# Substitutions in a minibinder designed against bacterial peptide deformylase

The starting design is a 70-residue minibinder that lays two helices against bacterial peptide deformylase, the enzyme that removes the formyl group from newly made proteins. All structures and effects described here are computed predictions, unverified by measurement.

Target sequence: MTVKKILMYPDPRLLKQSVKIKNIDTEVKTIAEDLVDTMYSAEGVGLAAPQIGINKRIFVMDCNDGQEKREYVIVINPEVISSSEELKTYKEGCLSIPEITEEVVRPEKVQVNYEDLSGKLKTEKLDGLWATCFQHELDHLNGKLFIDYLKPIKKTLIKNKIKKLNKKR

Starting binder sequence: RSFSERSPEEQREARELLARFRRQLRRLSRGRSRRERRRIREFLRGMARRHMRFHGLPLPDEEMDRMLDD

Backbone model:
């Protein structure tokens, strides 16, 4: 239960595919707590295990916008079952790529499967920021970052910008 | 970056996002004590900040506070 260091692009651990969780044990529960604490400390709406150097298929998110309490969701072994034909463009940022935000096109709605901490299987239909965040965090588990959706020329410009920003740090 | 330094599109997006949180603040604060209203405001400010950051629209705390006020 501690705030962890968030890995910054281009750390190669961000580019690895995460391994499925077979047993939800004490280690997994500790990882979930660390992800939640780190997400809130960094003021994010989501955080995936690879971002704290853990190669497991788990992420957390809290995309609530109208309740007076934290309502984070712990997502284990997620998958998208189906996605809408309707697409939506959102400006996305990432805690591992600070100061960079780009428009990303994604399905507006998704139906997802995942497990919670008790091992219960969940099937949910998501839209809005919840859908965007789920897809964003799932990409992390597959070693994919939101900048991977950019055209090659724009991605190169963004990589150069990131390199300059990293030198200032 | 200050609000005035952002493009008109970014300004519109920030206003719309913060307007949603301002509406929730008013709804949740109705009938509450002054102390409870302060707690709710602080919590919603944190929530708004997290959403703004994800969308690349973070604002200085003072500007965000002003935009969350009635």
């Amino acid at each position: 239960m501690t705030v962890k260091k968030i890995l910054m692009y281009p750390d190669p651990r961000l580019l690895k595919q995460s391994v499925k969780i077979k047993n939800i044990d004490t280690e997994v529960k500790t990882i979930a707590e660390d992800l939640v604490d780190t997400m809130y400390s960094a003021e994010g709406v989501g955080l995936a295990a690879p971002q704290i150097g853990i190669n497991k298929r788990i992420f957390v998110m809290d995309c609530n916008d109208g309740q007076e309490k934290r309502e984070y969701v712990i997502v284990i072994n997620p998958e998208v079952i189906s996605s809408s034909e309707e697409l939506k463009t959102y400006k996305e940022g990432c805690l591992s790529i600070p100061e960079i935000t780009e428009e990303v096109v994604r399905p507006e709605k998704v139906q997802v499967n995942y497990e919670d901490l008790s091992g219960k299987l969940k099937t949910e239909k998501l839209d809005g920021l919840w859908a965007t965040c789920f897809q964003h965090e799932l990409d992390h588990l597959n070693g994919k970052l939101f900048i991977d959706y950019l055209k090659p020329i724009k991605k190169t410009l963004i990589k150069n910008k990131i390199k300059k920003l990293n030198k200032k740090r | 970056r200050s609000f005035s330094e952002r493009s008109p599109e970014e300004q519109r997006e920030a206003r719309e996002l913060l307007a949603r949180f301002r509406r929730q603040l008013r709804r949740l604060s109705r009938g509450r004590s002054r102390r409870e209203r302060r707690r709710i405001r602080e919590f919603l400010r944190g929530m708004a900040r997290r959403h703004m950051r994800f969308h690349g629209l973070p604002l200085p705390d003072e500007e965000m506070d002003r935009m969350l006020d009635d």

Both helices meet an acidic target loop running from Asp62 to Arg70. On helix 1, binder Arg20, Phe21, Gln24 and Leu28 line target Asp65 to Gln67. On helix 2, binder Phe43, Met47 and His51 touch the same loop, while Arg49, Arg50 and Arg53 gather around target Glu43. Binder Phe54 and His55 reach the target strand spanning Tyr90 to Glu92.

Each candidate is made from, and compared with, the best design so far, called the template. Substitutions are always in the binder.

(1) In the p.Gln24His variant, predicted recognition of the target is improved over the starting design. Gln24, on helix 1, only rests against target Gly66. Histidine keeps that contact and also packs on and hydrogen-bonds to target Asp65. Its ring can donate a hydrogen bond while offering a flat packing surface, which probably suits this acidic loop. His24 is carried forward.

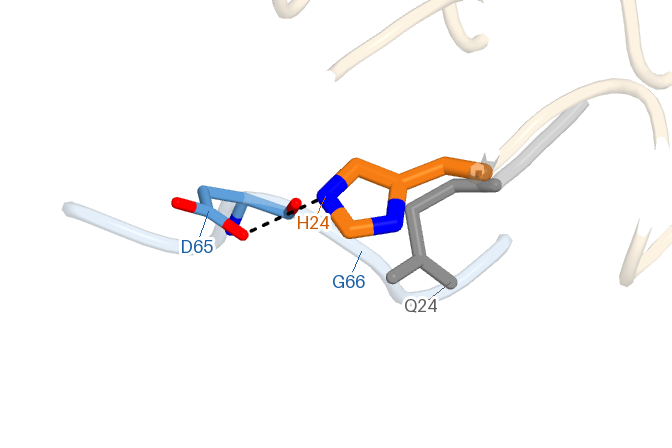
The p.Gln24His site with target Asp65 and Gly66, with the old side chain in gray, the new one in orange and target residues in blue. Only one of the repeated predictions is pictured each time, with dashes for its possible hydrogen bonds; the discussion ignores those that don't recur across predictions.

(2) Within the binder, the p.Arg27Tyr change is predicted to decrease affinity greatly. Arg27, on helix 1, hydrogen-bonds to the backbone of target Gly66, whereas the tyrosine variant cannot be placed on the target with confidence. A rigid aromatic ring may be a poor replacement for a long, flexible, positive donor. The template stands.

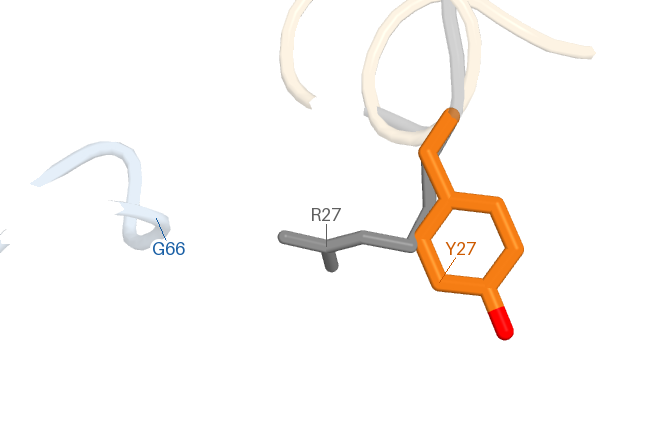
The p.Arg27Tyr variant laid onto the template's pose, with target Gly66.

(3) Consider p.Phe54Asp. Relative to the template, predicted affinity is sharply lowered. Phe54, on helix 2, nestles among target Val45, Glu92, Leu129, Thr132 and His136, and its backbone hydrogen-bonds to that of Gly93. With aspartate, no reliable binding position emerges. The likely cost is replacing a large nonpolar ring with a small negative group in a partly hydrophobic pocket beside Glu92. The candidate is dropped.

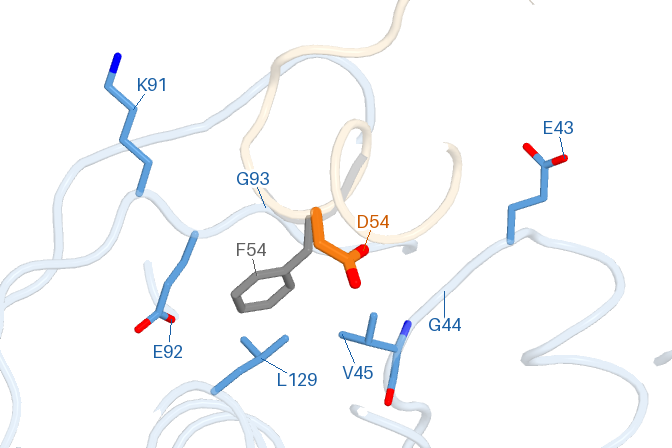
The p.Phe54Asp variant laid onto the template's pose, with target residues including Val45, Glu92, Gly93 and Leu129.

(4) In the variant combining p.Arg27Glu and p.Arg49Ile, predicted recognition is far poorer than in the template. Its placement is uncertain. Glutamate cannot donate Arg27's hydrogen bond to target Gly66, and isoleucine cannot form the salt bridge that Arg49, on helix 2, makes with target Glu43. Both make the binder less positive opposite an acidic surface, but their effects cannot be separated. Neither is kept.

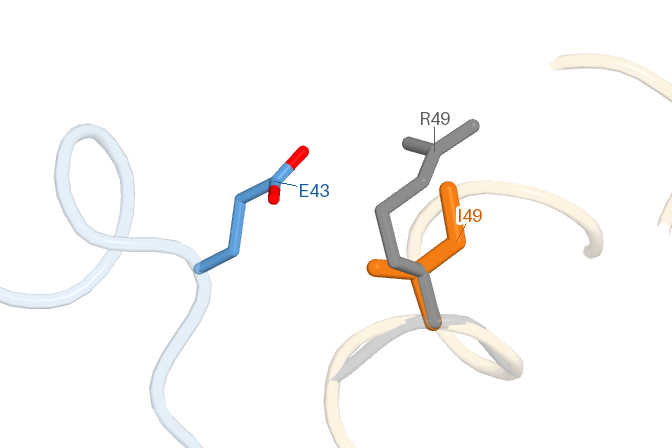
The p.Arg49Ile site with target Glu43.

(5) Together, p.Arg20Lys and p.Phe54Tyr are predicted to decrease affinity greatly. Again the model finds no dependable arrangement of the complex. Lysine keeps the charge of Arg20, on helix 1, but may reproduce its salt bridge to target Asp65 poorly. Tyrosine adds a hydroxyl that the pocket around Phe54 may not accommodate. Either could be responsible, and the template is unchanged.

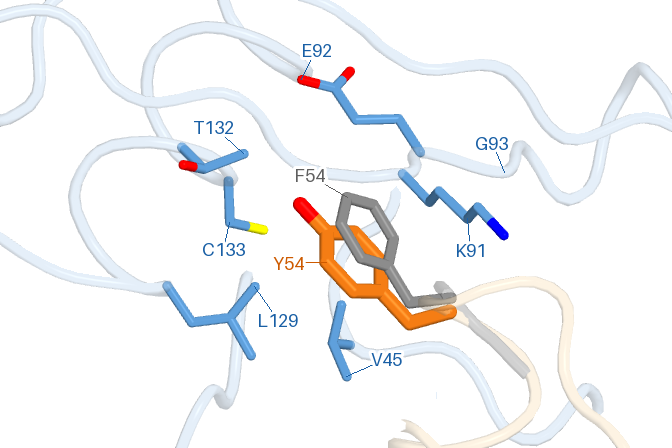
The p.Phe54Tyr site, with the variant laid onto the template's pose, and target residues including Val45, Glu92, Leu129 and Thr132.

(6) Consider p.Phe43Gly with p.His51Gln, both on helix 2. Relative to the template, predicted affinity is raised. Glycine gives up Phe43's packing along target Gln67 to Arg70. Gln51 keeps His51's contact with target Leu129 and its hydrogen bond to the Asn64 backbone, loses packing on Asp65, and adds a bond to the Cys63 backbone. Elsewhere, binder Leu28 gains contact with target Gly66, while binder Arg32 loses its salt bridge to Glu68 and Arg50 its bond to the Asp62 backbone. A flexible amide may match the loop's backbone well, though neither substitution is tested alone. Both are carried forward.

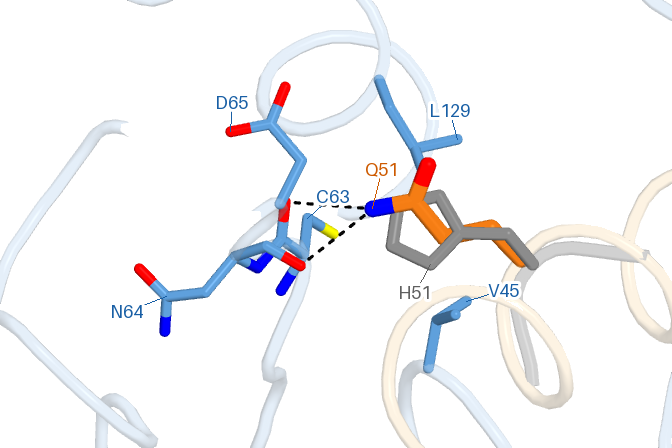
The p.His51Gln site with target Val45, Cys63, Asn64, Asp65 and Leu129.

(7) In the p.Phe21Ile variant, predicted recognition is much poorer than in the template. Phe21, on helix 1, lies against target Asp65, but isoleucine makes no lasting contact. Binder His24 and Leu28 also lose packing on the loop, and Gln51 loses its bond to target Cys63, although binder Leu44 gains contact with Gln67 and Glu68. The smaller, branched side chain may let the loop shift in this setting. Phe21 stays.

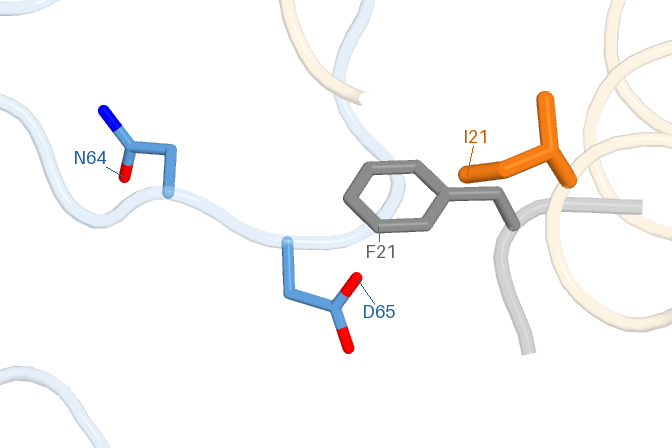
The p.Phe21Ile site with target Asn64 and Asp65.

(8) Within the binder, the p.Leu44Val change is predicted to decrease affinity steeply. Leu44, on helix 2, only grazes target Asp65 and Gly66, and the shorter valine has no consistent contact. Binder Glu10 gains a salt bridge to target Lys91, but binder Arg53 loses packing on Glu43, and Phe54 on Gly93 and His136. These distant losses suggest that the helix sits differently, since the local contacts hardly explain so large an effect. The template is retained.

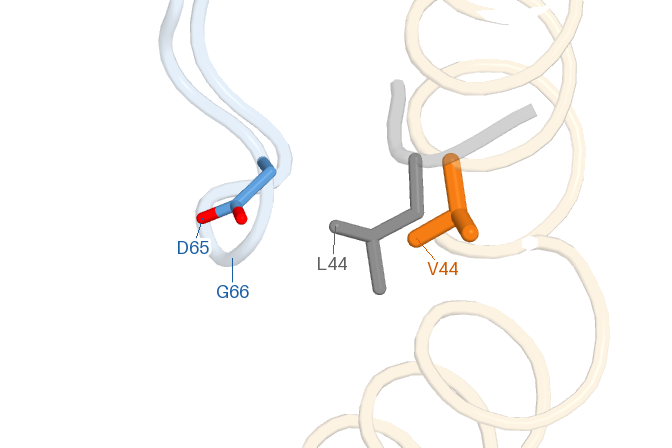
The p.Leu44Val site with target Asp65 and Gly66.

(9) Consider p.His24Lys. Relative to the template, predicted affinity is lowered. Like His24 in this template, lysine packs on target Asp65 and hydrogen-bonds to its backbone. It also adds a salt bridge there, while binder Leu28 loses contact with target Gly66. Histidine's compact shape may matter more here than an extra charge pair, and His24 stays.

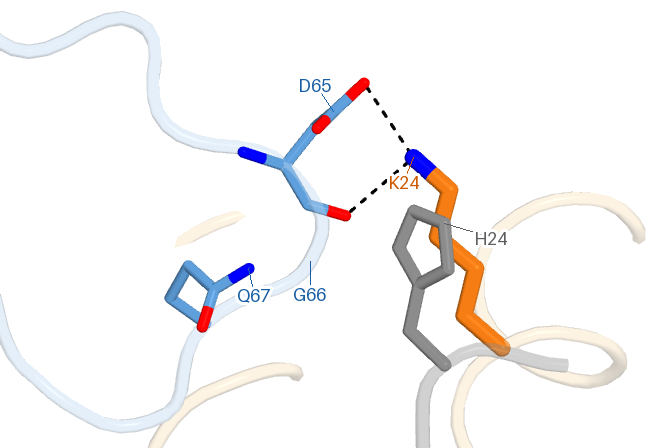
The p.His24Lys site with target Asp65, Gly66 and Gln67.

(10) In the variant combining p.His24Arg and p.Met47Ala, predicted recognition is poorer than in the template. Arginine preserves histidine's contacts with target Asp65, but binder Leu28 again leaves Gly66. On helix 2, Met47's packing against target Asn64 and Asp65 dwindles to a glancing touch with alanine. The resemblance to candidate 9 suggests that long cations fit position 24 less well, though alanine may contribute. Neither is adopted.

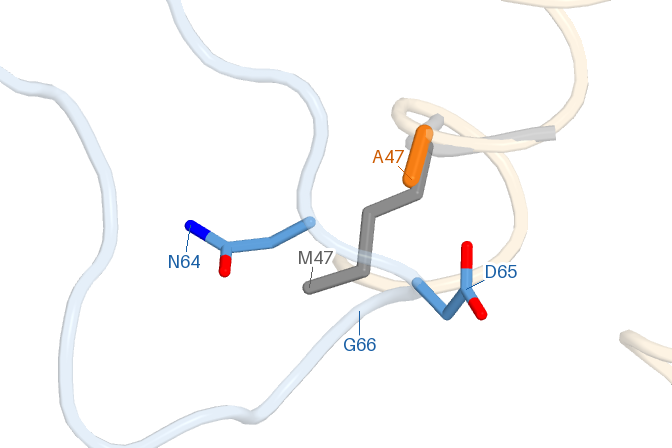
The p.Met47Ala site with target Asn64, Asp65 and Gly66.

(11) The p.Arg27Tyr change, now in the template carrying Gly43 and Gln51, is predicted to decrease affinity greatly. The hydrogen bond to the target Gly66 backbone disappears, and tyrosine finds no stable partner. Binder Met47 trades target Asn64 for Lys69, while binder Leu28 and Arg53 lose packing. Together with candidate 2, this suggests that arginine helps hold the loop in place. Arg27 stays.

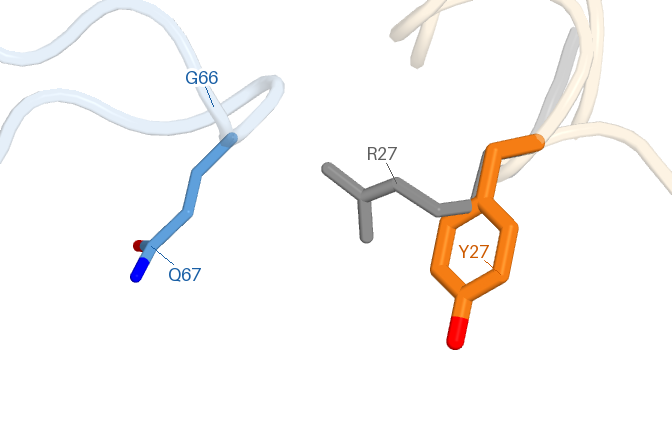
The p.Arg27Tyr site with target Gly66 and Gln67.

(12) Consider p.Gly46Ser. Relative to the template, predicted affinity is neither appreciably raised nor lowered. Neither residue at this helix 2 position keeps contact with the target, which probably explains the tolerance. Binder Arg50 regains its hydrogen bond to the target Asp62 backbone without evident benefit. The template is unchanged.

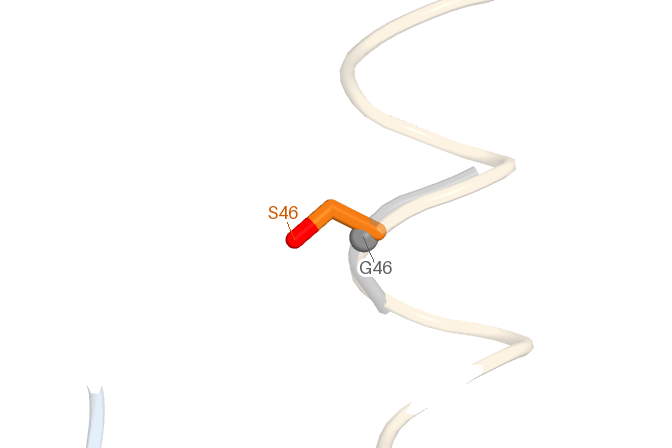
The p.Gly46Ser site, with no target residue close enough to draw.

(13) In the variant combining p.Leu44Val and p.Met47Ala, predicted recognition is improved over the template. Val44 now packs on target Gly66, which leucine only brushed, and Ala47 keeps methionine's contact with Asp65 but not Asn64. Binder His24 gains a hydrogen bond to the Gly66 backbone, and Leu28 moves from Gly66 to Gln67. Against this, binder Phe54 loses target His136, and binder Glu36 approaches the like-charged Glu68.

Valine alone fares badly in candidate 8, and alanine accompanies a loss in candidate 10. Shortening both side chains, about a helical turn apart, may let the loop settle against the helix in a way that valine alone does not. Both are carried forward.

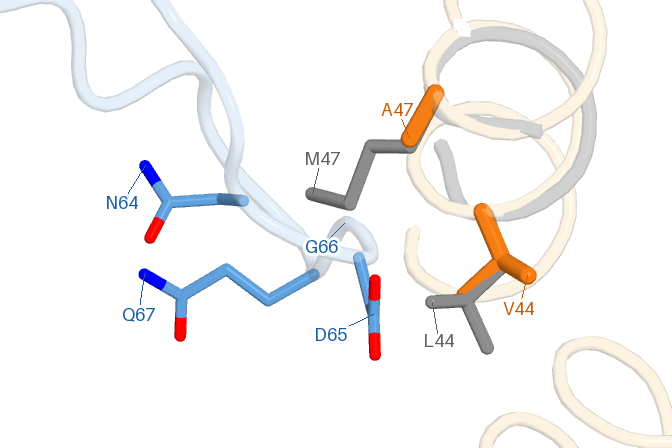
The p.Leu44Val and p.Met47Ala sites with target Asn64, Asp65, Gly66 and Gln67.

(14) Together, p.Phe21Ile and p.Arg38Ala leave predicted affinity essentially unaltered. Isoleucine only skims target Asp65, where phenylalanine packs, and position 38, on helix 2, has no lasting target contact with either residue. Binder Gln51 loses its bond to target Cys63, but binder Phe54 regains His136, Glu13 packs on Lys91, and Glu36 moves away from Glu68. These shifts may offset one another. The template stands.

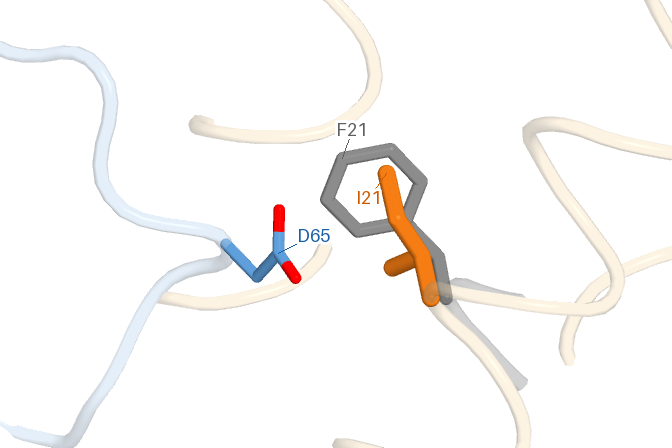
The p.Phe21Ile site with target Asp65.

(15) Consider p.Phe21Ile with p.Gly46Ser. Relative to the template, predicted affinity is about the same. Here isoleucine packs on target Asp65 as phenylalanine does, and position 46 remains clear of the target. Binder Arg50 bonds to the Asp62 backbone and moves away from target Arg70, Phe54 regains His136, and Gln51 loses its Cys63 bond. The contrast with candidate 7 suggests that Val44 and Ala47 make isoleucine tolerable, although the accompanying substitutions could also matter. Neither change is kept.

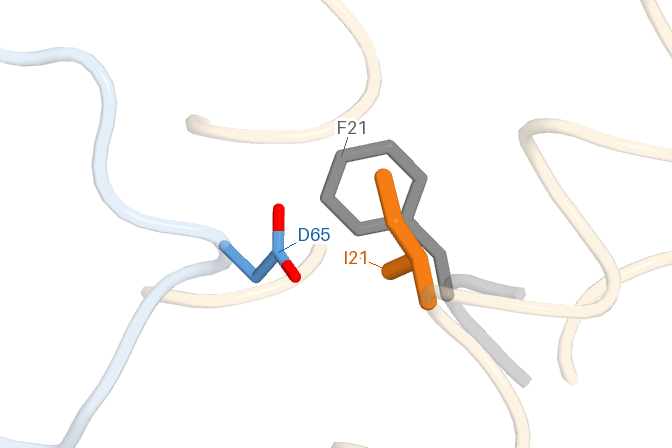
The p.Phe21Ile site in this candidate, with target Asp65.

(16) In the p.Arg53Ala variant, predicted recognition is poorer than in the template. Arg53, on helix 2, lies along target Glu43 and forms a salt bridge with it, whereas alanine scarcely reaches it. Loss of both charge pairing and packing is the likely cause, even with binder Arg49 nearby. Arg53 stays.

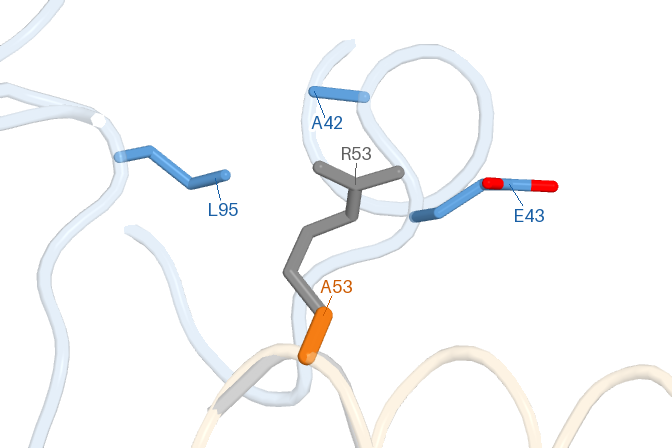
The p.Arg53Ala site with target Ala42, Glu43 and Leu95.

(17) Within the binder, the p.Ser7Thr change does not appreciably alter predicted affinity. The position lies in a loop near the amino terminus, where neither small hydroxyl-bearing residue engages the target steadily. The template is retained.

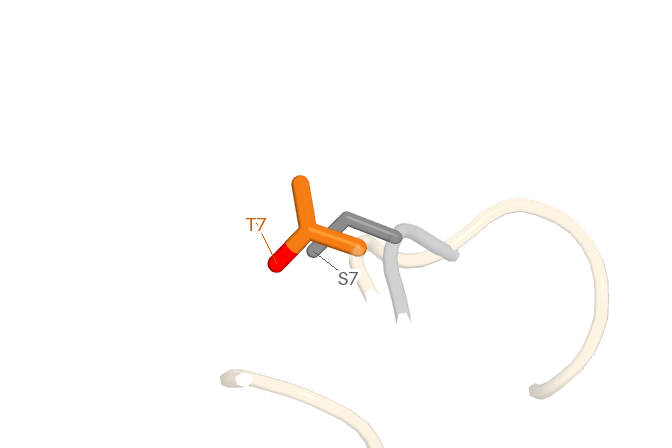
The p.Ser7Thr site, with no target residue close enough to draw.

The best design overall is candidate 13, carrying p.Gln24His, p.Phe43Gly, p.Leu44Val, p.Met47Ala and p.His51Gln. It is predicted to bind far better than the starting design, and its interface is modelled with confidence.

Final binder sequence: RSFSERSPEEQREARELLARFRRHLRRLSRGRSRRERRRIREGVRGAARRQMRFHGLPLPDEEMDRMLDD

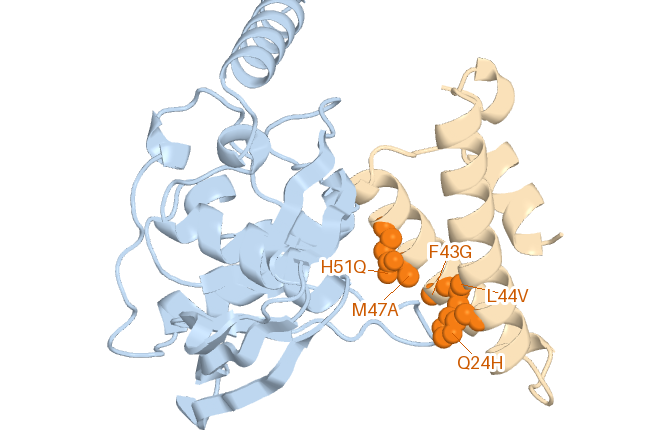
The final complex, with the target in pale blue, the binder in pale orange and side chains that differ from the start as orange spheres.

The predictions favor a binder that fits closely around the target's acidic loop, especially Asp65 and Gly66. On helix 1, this means histidine at 24 and arginine at 27, with Arg20 supplying a salt bridge and position 21 a hydrophobic side chain, most dependably phenylalanine. On helix 2, they favor small residues at 44 and 47 introduced together, and the pairing of Gly43 with Gln51, whose amide bonds to the loop backbone.

Beyond that loop, the predictions favor phenylalanine at binder position 54, in the pocket lined by target Val45, Leu129 and Thr132, and positive side chains facing target Glu43, with the most direct evidence for Arg53. Binder positions 7, 38 and 46 appear tolerant of the changes tried. They argue against aspartate at 54, tyrosine at 27, long cations at 24, removal of the arginines facing acidic surfaces, and valine at 44 while methionine remains at 47.